# Fitting a nanobody to an ACT domain-containing protein

A glutamine sits at the end of a helix in our target, an ACT domain-containing protein from Eubacteriales. It offers a nanobody both hydrogen bonds and a surface to rest against, right beside a patch of leucines and valines.

Target sequence: MSKAGYVLVDAGILPEVYRKVLTAKKYLATGKAASVKEAAQLAGISRSAYYKYKDAIFEYGTSASDEVATVKARLQDSAGVLSSFIGAISRVGGNVLSVNQSLPQDGAADVTVTVRIADLSVEPARLPALLEQLNGVVGAAFIQ

Starting nanobody: EVQLVESGGGLVQAGGSLRLSCVASGITISNDILAWYRQPPGNERDWVATIGRKGTDYADSVKGRFTVSRDNAKNTLYLQMNSLEPEDTATYYCWDFFNNIWGQGTLVTVSS

Here is the predicted structure of the unmutated complex.
């Protein structure tokens, strides 16, 4: 759904103050700055400029250009299986956003992993079949 | 360090056969997940075949014509390509899923 008060703008044509506000927001979110004062100083803006724009501008690329897919897998309840599964996704360029694992039943557990797939080294459609080849993976498939 | 080196490419007439090799070093391929990809001239890299512990899988366009296999003693992955068509012309790459490592590729040209 489009938001009536928002537009998409190429970051290269934004006024400098808007780009610096986005930078300051990132410093706070990632822990590079511990306070708005510090974040604004590092980004080269005043605190008043930060507060004026912080709720009005947002970095887009993480919500619209990022493809997200969810893999449902059944994993054997053995040491290292889950970590190996997650590691394999990461090694081929998947960015794991969330992991949900059920309690094991009959020596296996269901796992749901939400993955940003924009930078995968392989076609996304191939990923579940590759993951099924890993030791301890009973099955894997995209859901949705 | 993991390295994959493809060989066996060349010029072949339509209907012909060719066997590609991918020699691995720095890993033992016997329990690995390996694949062949190809990149036709001016196009994106396409998946061809995968071999892993649960068996083999093939792209629809090559099923029945191509066979992937491995020789554990030689640490080598193979792609047997039969009934070649001009559209099979591409640079063929082997790929190691676990380490996300690609070979340098070997060119296959199929003439009509």
């Amino acid at each position: 759904m489009s938001k009536a008060g928002y537009v998409l703008v190429d970051a290269g044509i934004l006024p400098e103050v808007y780009r610096k506000v986005l930078t300051a927001k990132k410093y706070l979110a990632t822990g590079k700055a511990a306070s708005v004062k510090e974040a604004a100083q590092l980004a080269g803006i005043s605190r008043s400029a930060y507060y004026k724009y912080k709720d009005a501008i947002f970095e887009y690329g993480t919500s619209a250009s990022d493809e997200v897919a969810t893999v449902k897998a059944r994993l054997q309840d053995s040491a290292g299986v889950l970590s190996s599964f997650i590691g394999a996704i990461s090694r081929v360029g998947g960015n794991v956003l969330s992991v949900n694992q059920s309690l094991p039943q009959d020596g296996a557990a269901d796992v749901t992993v939400t993955v940003r797939i924009a930078d995968l080294s392989v076609e996304p459609a191939r990923l579940p079949a590759l993951l099924e080849q890993l030791n301890g993976v009973v099955g894997a498939a995209f859901i949705q | 360090e993991v390295q994959l080196v493809e060989s066996g490419g060349g010029l072949v007439q339509a209907g012909g056969s060719l066997r590609l090799s991918c020699v691995a070093s720095g890993i033992t391929i016997s329990n690995d997940i390996l694949a062949w990809y190809r990149q036709p001239p001016g196009n994106e890299r396409d998946w061809v075949a995968t071999i892993g512990r649960k068996g083999t899988d093939y792209a629809d366009s090559v099923k029945g014509r191509f066979t992937v296999s491995r020789d554990n003693a030689k640490n080598t992955l193979y792609l047997q390509m039969n009934s070649l068509e001009p559209e099979d012309t591409a640079t063929y790459y082997c790929w190691d899923f676990f380490n996300n490592i690609w070979g340098q590729g070997t060119l296959v040209t199929v003439s009509s």

All structures and binding effects described here are computed predictions, not measurements. Numbering runs sequentially along each chain and follows no antibody scheme.

At the start, the binder's CDR1 and CDR2 loops meet that glutamine, target Gln133. In CDR3, binder Trp95 and Phe97 cover a nonpolar patch around target Val92 and Leu130. Each mutant carries replacements in the binder and is compared with the template, the best design so far.

## CDR2 and the end of the target helix

Would one anticipate p.Gly52Asn with p.Gly55Ser to bind less well than the template?

Prediction: Yes, weaker binding is anticipated. Both CDR2 glycines only graze target Gln133, and the mutant has no reliably modelled binding position. Glycine permits tight turns and close approaches, which either new side chain might obstruct.

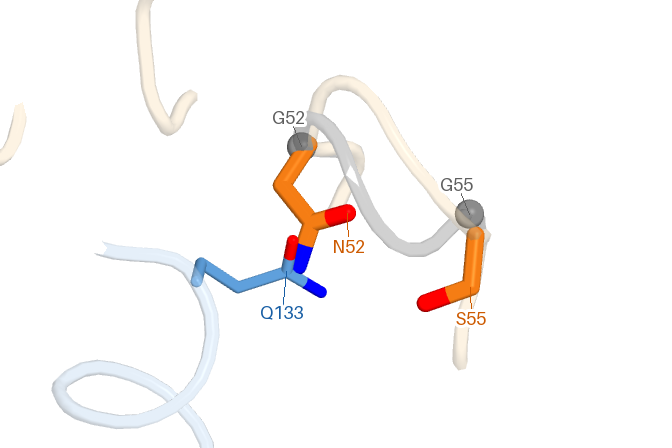
p.Gly52Asn and p.Gly55Ser are overlaid on the template pose near target Gln133, with old side chains gray, new ones orange and target residues blue. Dashes in these pictures mark polar contacts in a single prediction; some don't hold up in repeat predictions, and the text doesn't count them.

How does p.Gly52Leu with p.Phe98Trp compare with the template?

Prediction: It probably underperforms. In the template, binder Phe98 in CDR3 lies against target Arg91 and hydrogen-bonds to it through the backbone. Both replacements add bulk, but the mutant's placement is too uncertain to blame either.

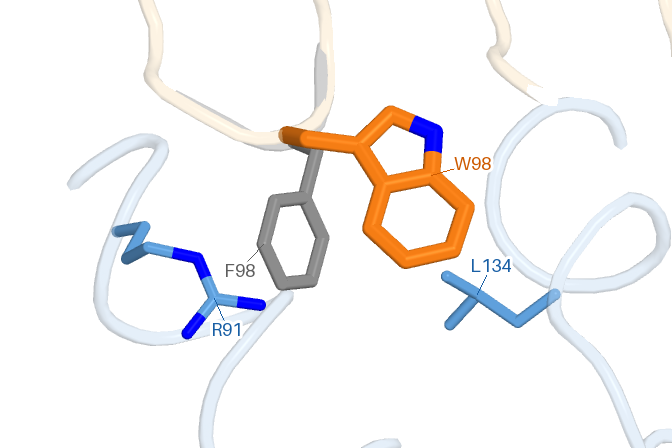
p.Phe98Trp is overlaid on the template pose beside target Arg91 and Leu134.

True or false: p.Lys54Glu with p.Gly55Arg binds about as well as the template?

Prediction: False; it is expected to bind worse. Binder Lys54 donates hydrogen bonds to the target backbone at Glu132, Val137 and Val138. Glutamate cannot do that, though the new arginine may also matter, and no dependable complex emerges.

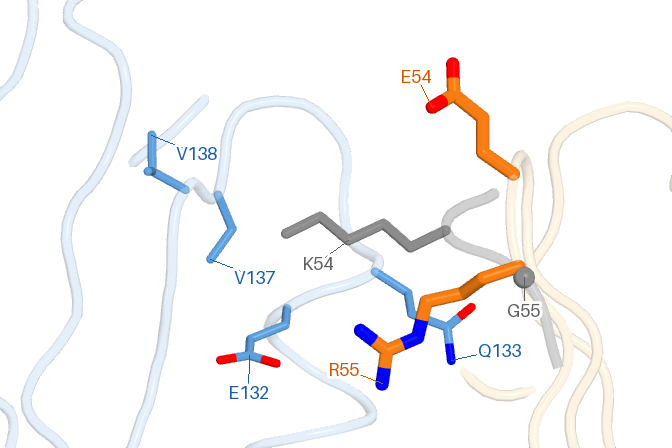
p.Lys54Glu and p.Gly55Arg appear with target Glu132, Gln133, Val137 and Val138.

Should we expect p.Lys54Arg to weaken binding relative to the template?

Prediction: No, comparable binding is anticipated. Arginine keeps the lysine's hydrogen bonds and adds packing against target Gln133, while binder Arg53 gains bonds to the target backbone. Either long, positive donor seems to suit this spot. The extra contacts bring no clear benefit, so lysine stays.

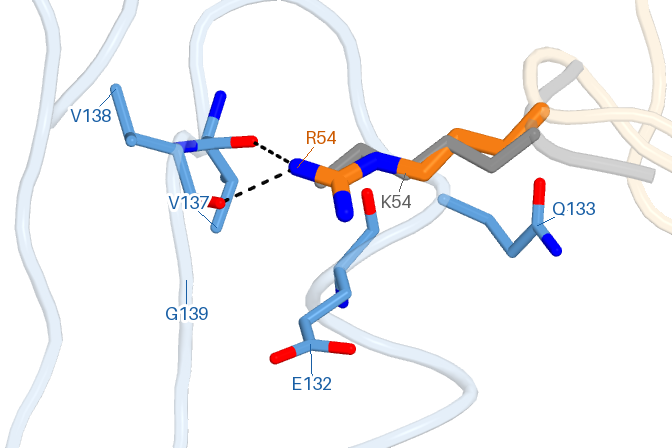
p.Lys54Arg appears with target Glu132, Gln133, Val137 and Val138.

## The nonpolar patch and its rim

How does p.Arg53Lys with p.Phe97Leu fare against the template?

Prediction: It probably falls short. Binder Arg53 hydrogen-bonds to target Gln133 and Asn135, while binder Phe97 nestles among target Ala88, Val92, Leu130 and Leu134. The mutant cannot be placed with confidence. Its smaller side chains preserve charge and greasiness but may lack the reach.

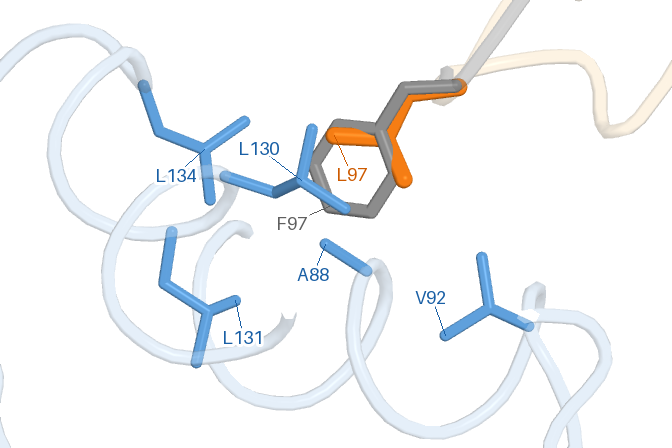
p.Phe97Leu is overlaid on the template pose among target Ala88, Val92, Leu130 and Leu134.

True or false: p.Ile33Arg and the template bind about equally?

Prediction: False; modelled binding is worse. Binder Ile33 in CDR1 rests on target Gln133 and Leu134. Arginine yields no convincing arrangement, perhaps because a long, charged chain fits poorly against the leucine.

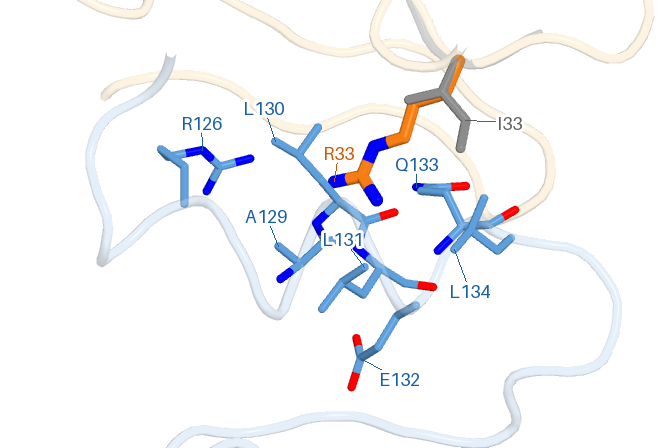
p.Ile33Arg is overlaid on the template pose near target Leu130, Gln133 and Leu134.

Would p.Phe97Tyr be expected to bind less well than the template?

Prediction: Yes, weaker binding is expected. Tyrosine adds only a hydroxyl to the ring covering the target's nonpolar patch, yet the binding position becomes uncertain. Burying that polar group without a partner is a plausible cost.

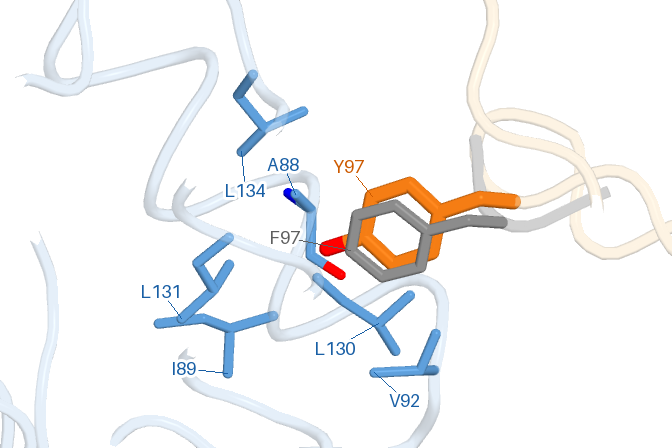
p.Phe97Tyr appears among target Ala88, Val92, Leu130 and Leu134.

How does p.Gly52Tyr measure up to the template?

Prediction: It probably does worse. A large ring replaces the glycine that brushes target Gln133, and no trustworthy complex results. With no second replacement involved, this suggests that binder position 52 has little room or needs glycine's flexibility.

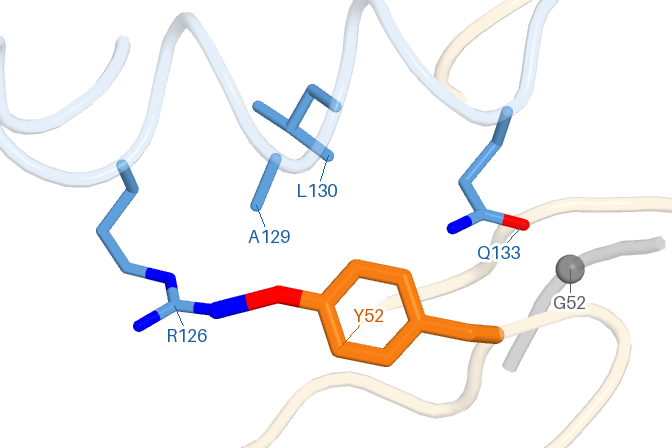
p.Gly52Tyr appears with target Arg126, Ala129, Leu130 and Gln133.

True or false: p.Gly52Asp with p.Asp57Tyr matches the template?

Prediction: False; computed binding is weaker. Besides changing the same glycine, this mutant removes the charge that lets binder Asp57 in CDR2 form a salt bridge with target Arg126. Either loss could matter, and the new contacts are unresolved.

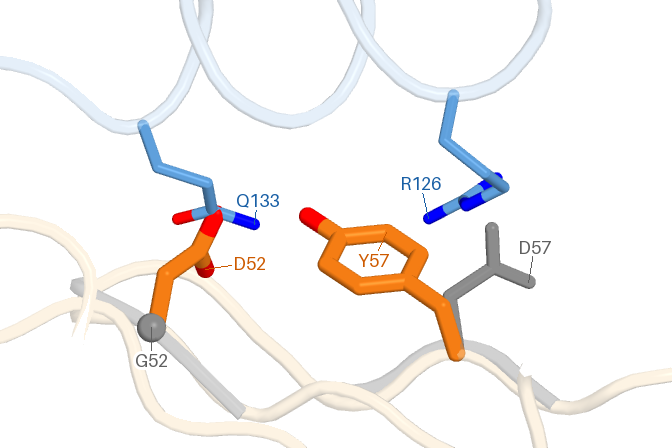
p.Gly52Asp and p.Asp57Tyr are overlaid on the template pose near target Arg126 and Gln133.

Would one anticipate weaker binding from p.Ile33Gln than from the template?

Prediction: Yes, that is the expectation. No reliable fit replaces the isoleucine's packing against target Gln133 and Leu134. Glutamine is neutral, so the problem it shares with arginine may be polarity or shape.

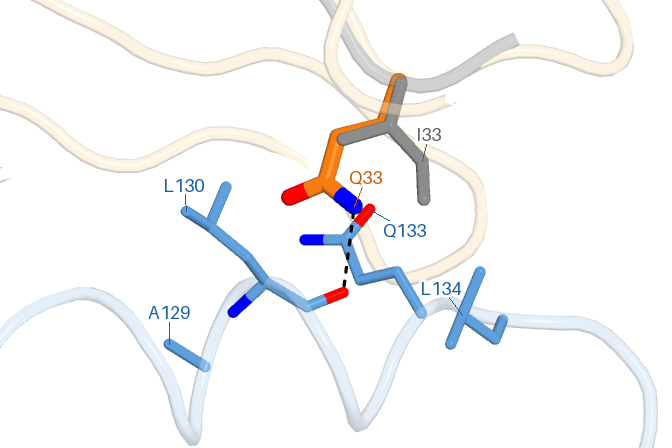
p.Ile33Gln appears with target Ala129, Leu130, Gln133 and Leu134.

Where does p.Ile33Leu with p.Asp57Asn stand against the template?

Prediction: It probably underperforms. Leucine shifts the branching of the side chain that meets target Leu134, and asparagine gives up the salt bridge to target Arg126. The mutant's position is uncertain, and these two modest changes cannot be separated.

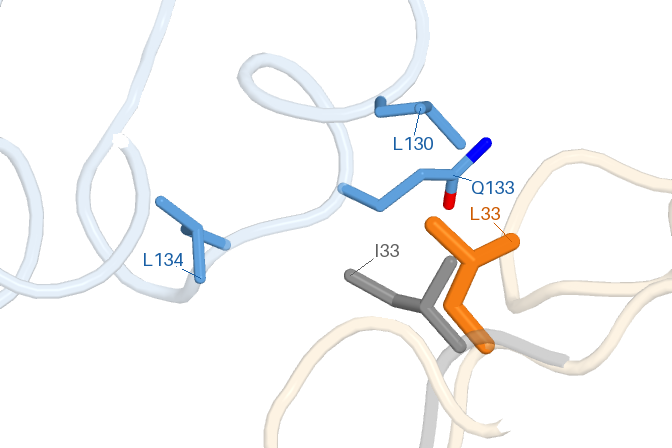
p.Ile33Leu appears with target Leu130, Gln133 and Leu134.

## CDR3 around target Arg91 and Val92

True or false: p.Phe97Trp with p.Asn100Phe binds about as well as the template?

Prediction: False; it is expected to bind worse. Binder Asn100 hydrogen-bonds to target Ser121 and the backbone of target Arg91, which a phenylalanine side chain cannot do. Tryptophan may also overfill the nonpolar patch, but there is no dependable complex to test either idea against.

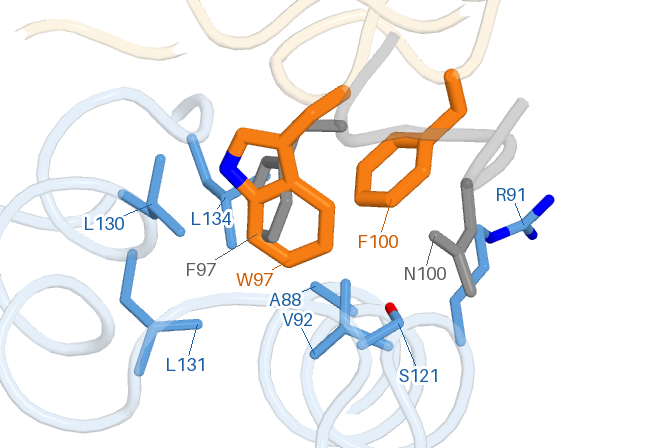
p.Phe97Trp and p.Asn100Phe appear with target Arg91, Val92, Ser121 and Leu130.

Should we expect p.Phe98Glu to bind less well than the template?

Prediction: No, much better binding is anticipated, and this mutant becomes the template. Binder Glu98 keeps the backbone hydrogen bond to target Arg91, but its packing shifts from that arginine to target Leu134. Binder Phe97 also reaches target Leu127. A negative charge near the arginine may help, although no salt bridge is seen, so the contacts only partly explain a gain this large.

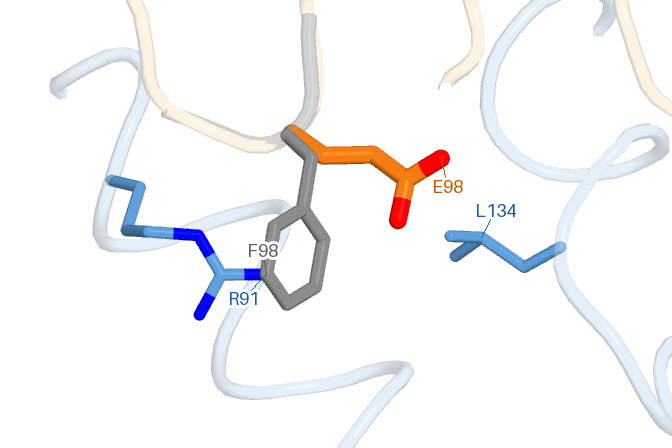
p.Phe98Glu appears with target Arg91 and Leu134.

How does p.Phe97Gln compare with this template?

Prediction: It probably falls behind. The ring's contacts with target Ala88, Val92 and Leu127 disappear, as does the packing of binder Asn100 against target Val92. Glutamine still touches target Leu130 and hydrogen-bonds to its backbone, but that apparently cannot repay the lost nonpolar contact.

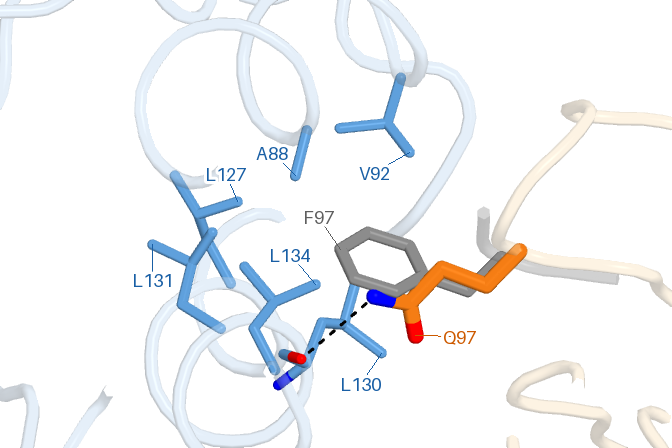
p.Phe97Gln appears among target Ala88, Val92, Leu127 and Leu130.

## The loops around target Gln133

True or false: p.Asp32Glu with p.Gly55Ser matches the template?

Prediction: False; modelled binding is far better, and both replacements join Glu98 in the template. Where glycine only skimmed target Gln133, binder Ser55 hydrogen-bonds to it through both backbone and side chain. Binder position 32 in CDR1 has no lasting target contact before or after.

The contacts point toward serine, but neither replacement is tested alone. Serine also appeared in the unfavorable pairing with p.Gly52Asn, a reminder that a pair's result need not apply to each member.

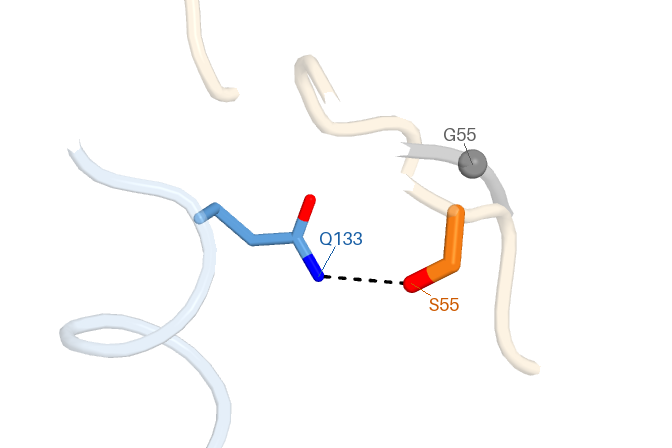
p.Gly55Ser appears beside target Gln133.

Would p.Glu32Thr with p.Ser55Phe be expected to bind less well than the template?

Prediction: Yes, weaker binding is anticipated. Phenylalanine leans on target Glu132 and Gln133 and keeps the backbone hydrogen bond, but loses the side-chain one. Binder Asp57 regains its salt bridge to target Arg126, absent in the template, without rescuing the mutant. Binder Thr32 makes no steady contact, though it could act indirectly.

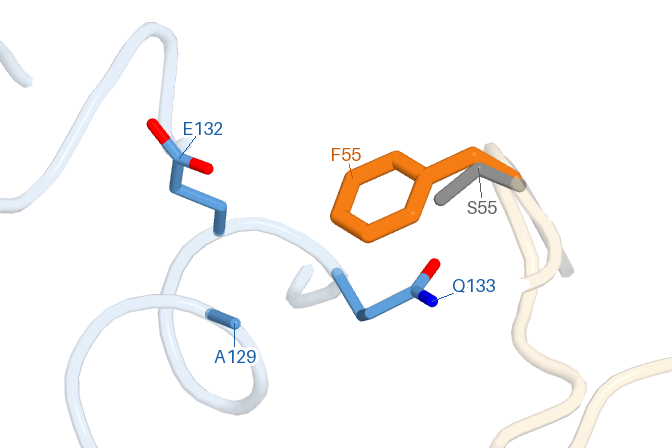
p.Ser55Phe appears with target Ala129, Glu132 and Gln133.

How does p.Ser55Lys fare against the template?

Prediction: It probably underperforms. Lysine gives up the serine's hydrogen bonds and only brushes target Glu132 and Gln133. This single replacement suggests that a short, well-placed polar group is worth more here than a positive charge near the glutamate.

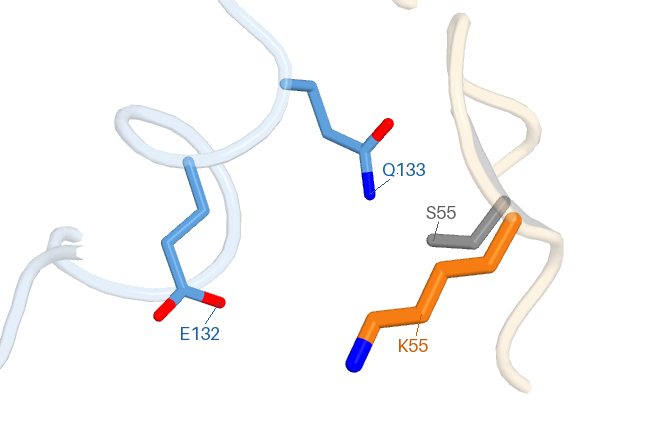
p.Ser55Lys appears with target Glu132 and Gln133.

True or false: p.Arg53Ser with p.Ser55Asn binds about as well as the template?

Prediction: False; computed binding is worse. Asparagine preserves the hydrogen bonding to target Gln133. Binder Ser53, however, loses the arginine's backbone bond to that glutamine and its contact with target Asn135, and binder Lys54 stops packing against target Glu132. That implicates position 53 without isolating it.

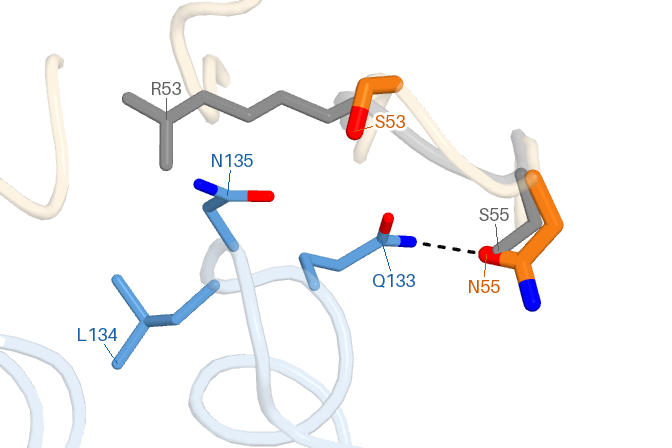
p.Arg53Ser and p.Ser55Asn appear with target Gln133, Leu134 and Asn135.

## The whole interface

The best design carries p.Asp32Glu, p.Gly55Ser and p.Phe98Glu. It is predicted to bind far better than the starting nanobody, with a confidently modelled interface.

Final nanobody: EVQLVESGGGLVQAGGSLRLSCVASGITISNEILAWYRQPPGNERDWVATIGRKSTDYADSVKGRFTVSRDNAKNTLYLQMNSLEPEDTATYYCWDFENNIWGQGTLVTVSS

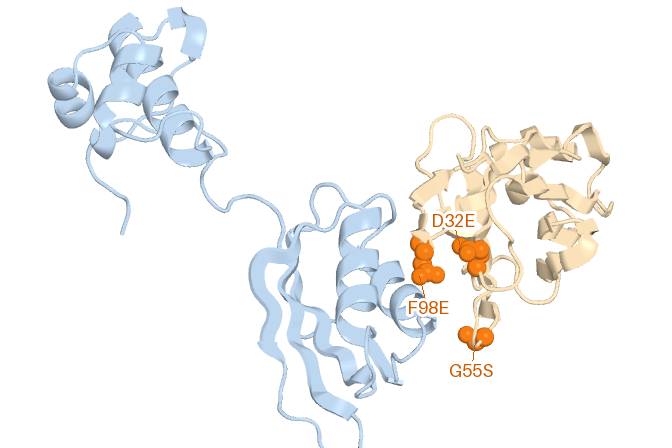
The final complex shows the target in pale blue and the binder in pale orange, with the side chains from p.Asp32Glu, p.Gly55Ser and p.Phe98Glu as orange spheres.

The predictions favor a binder with a nonpolar center. Its Phe97 and Trp95 cover the patch around target Val92 and Leu130, and its Ile33 meets target Gln133 and Leu134. The framework lends support, with binder Tyr37 and Trp102 on target Val122 and binder Trp47 on target Arg126.

Around that center, they favor polar side chains of the right reach. On the binder, that means serine at 55 for target Gln133, arginine at 53, and lysine or arginine at 54 for the target backbone. Near target Arg91, they prefer binder Glu98 to phenylalanine and retain the hydrogen bonds of binder Asn100.

They disfavor polar side chains at binder positions 33 and 97, even one added hydroxyl at 97, along with bulk at Gly52 and replacements at 55 that give up hydrogen bonds to the target's glutamine.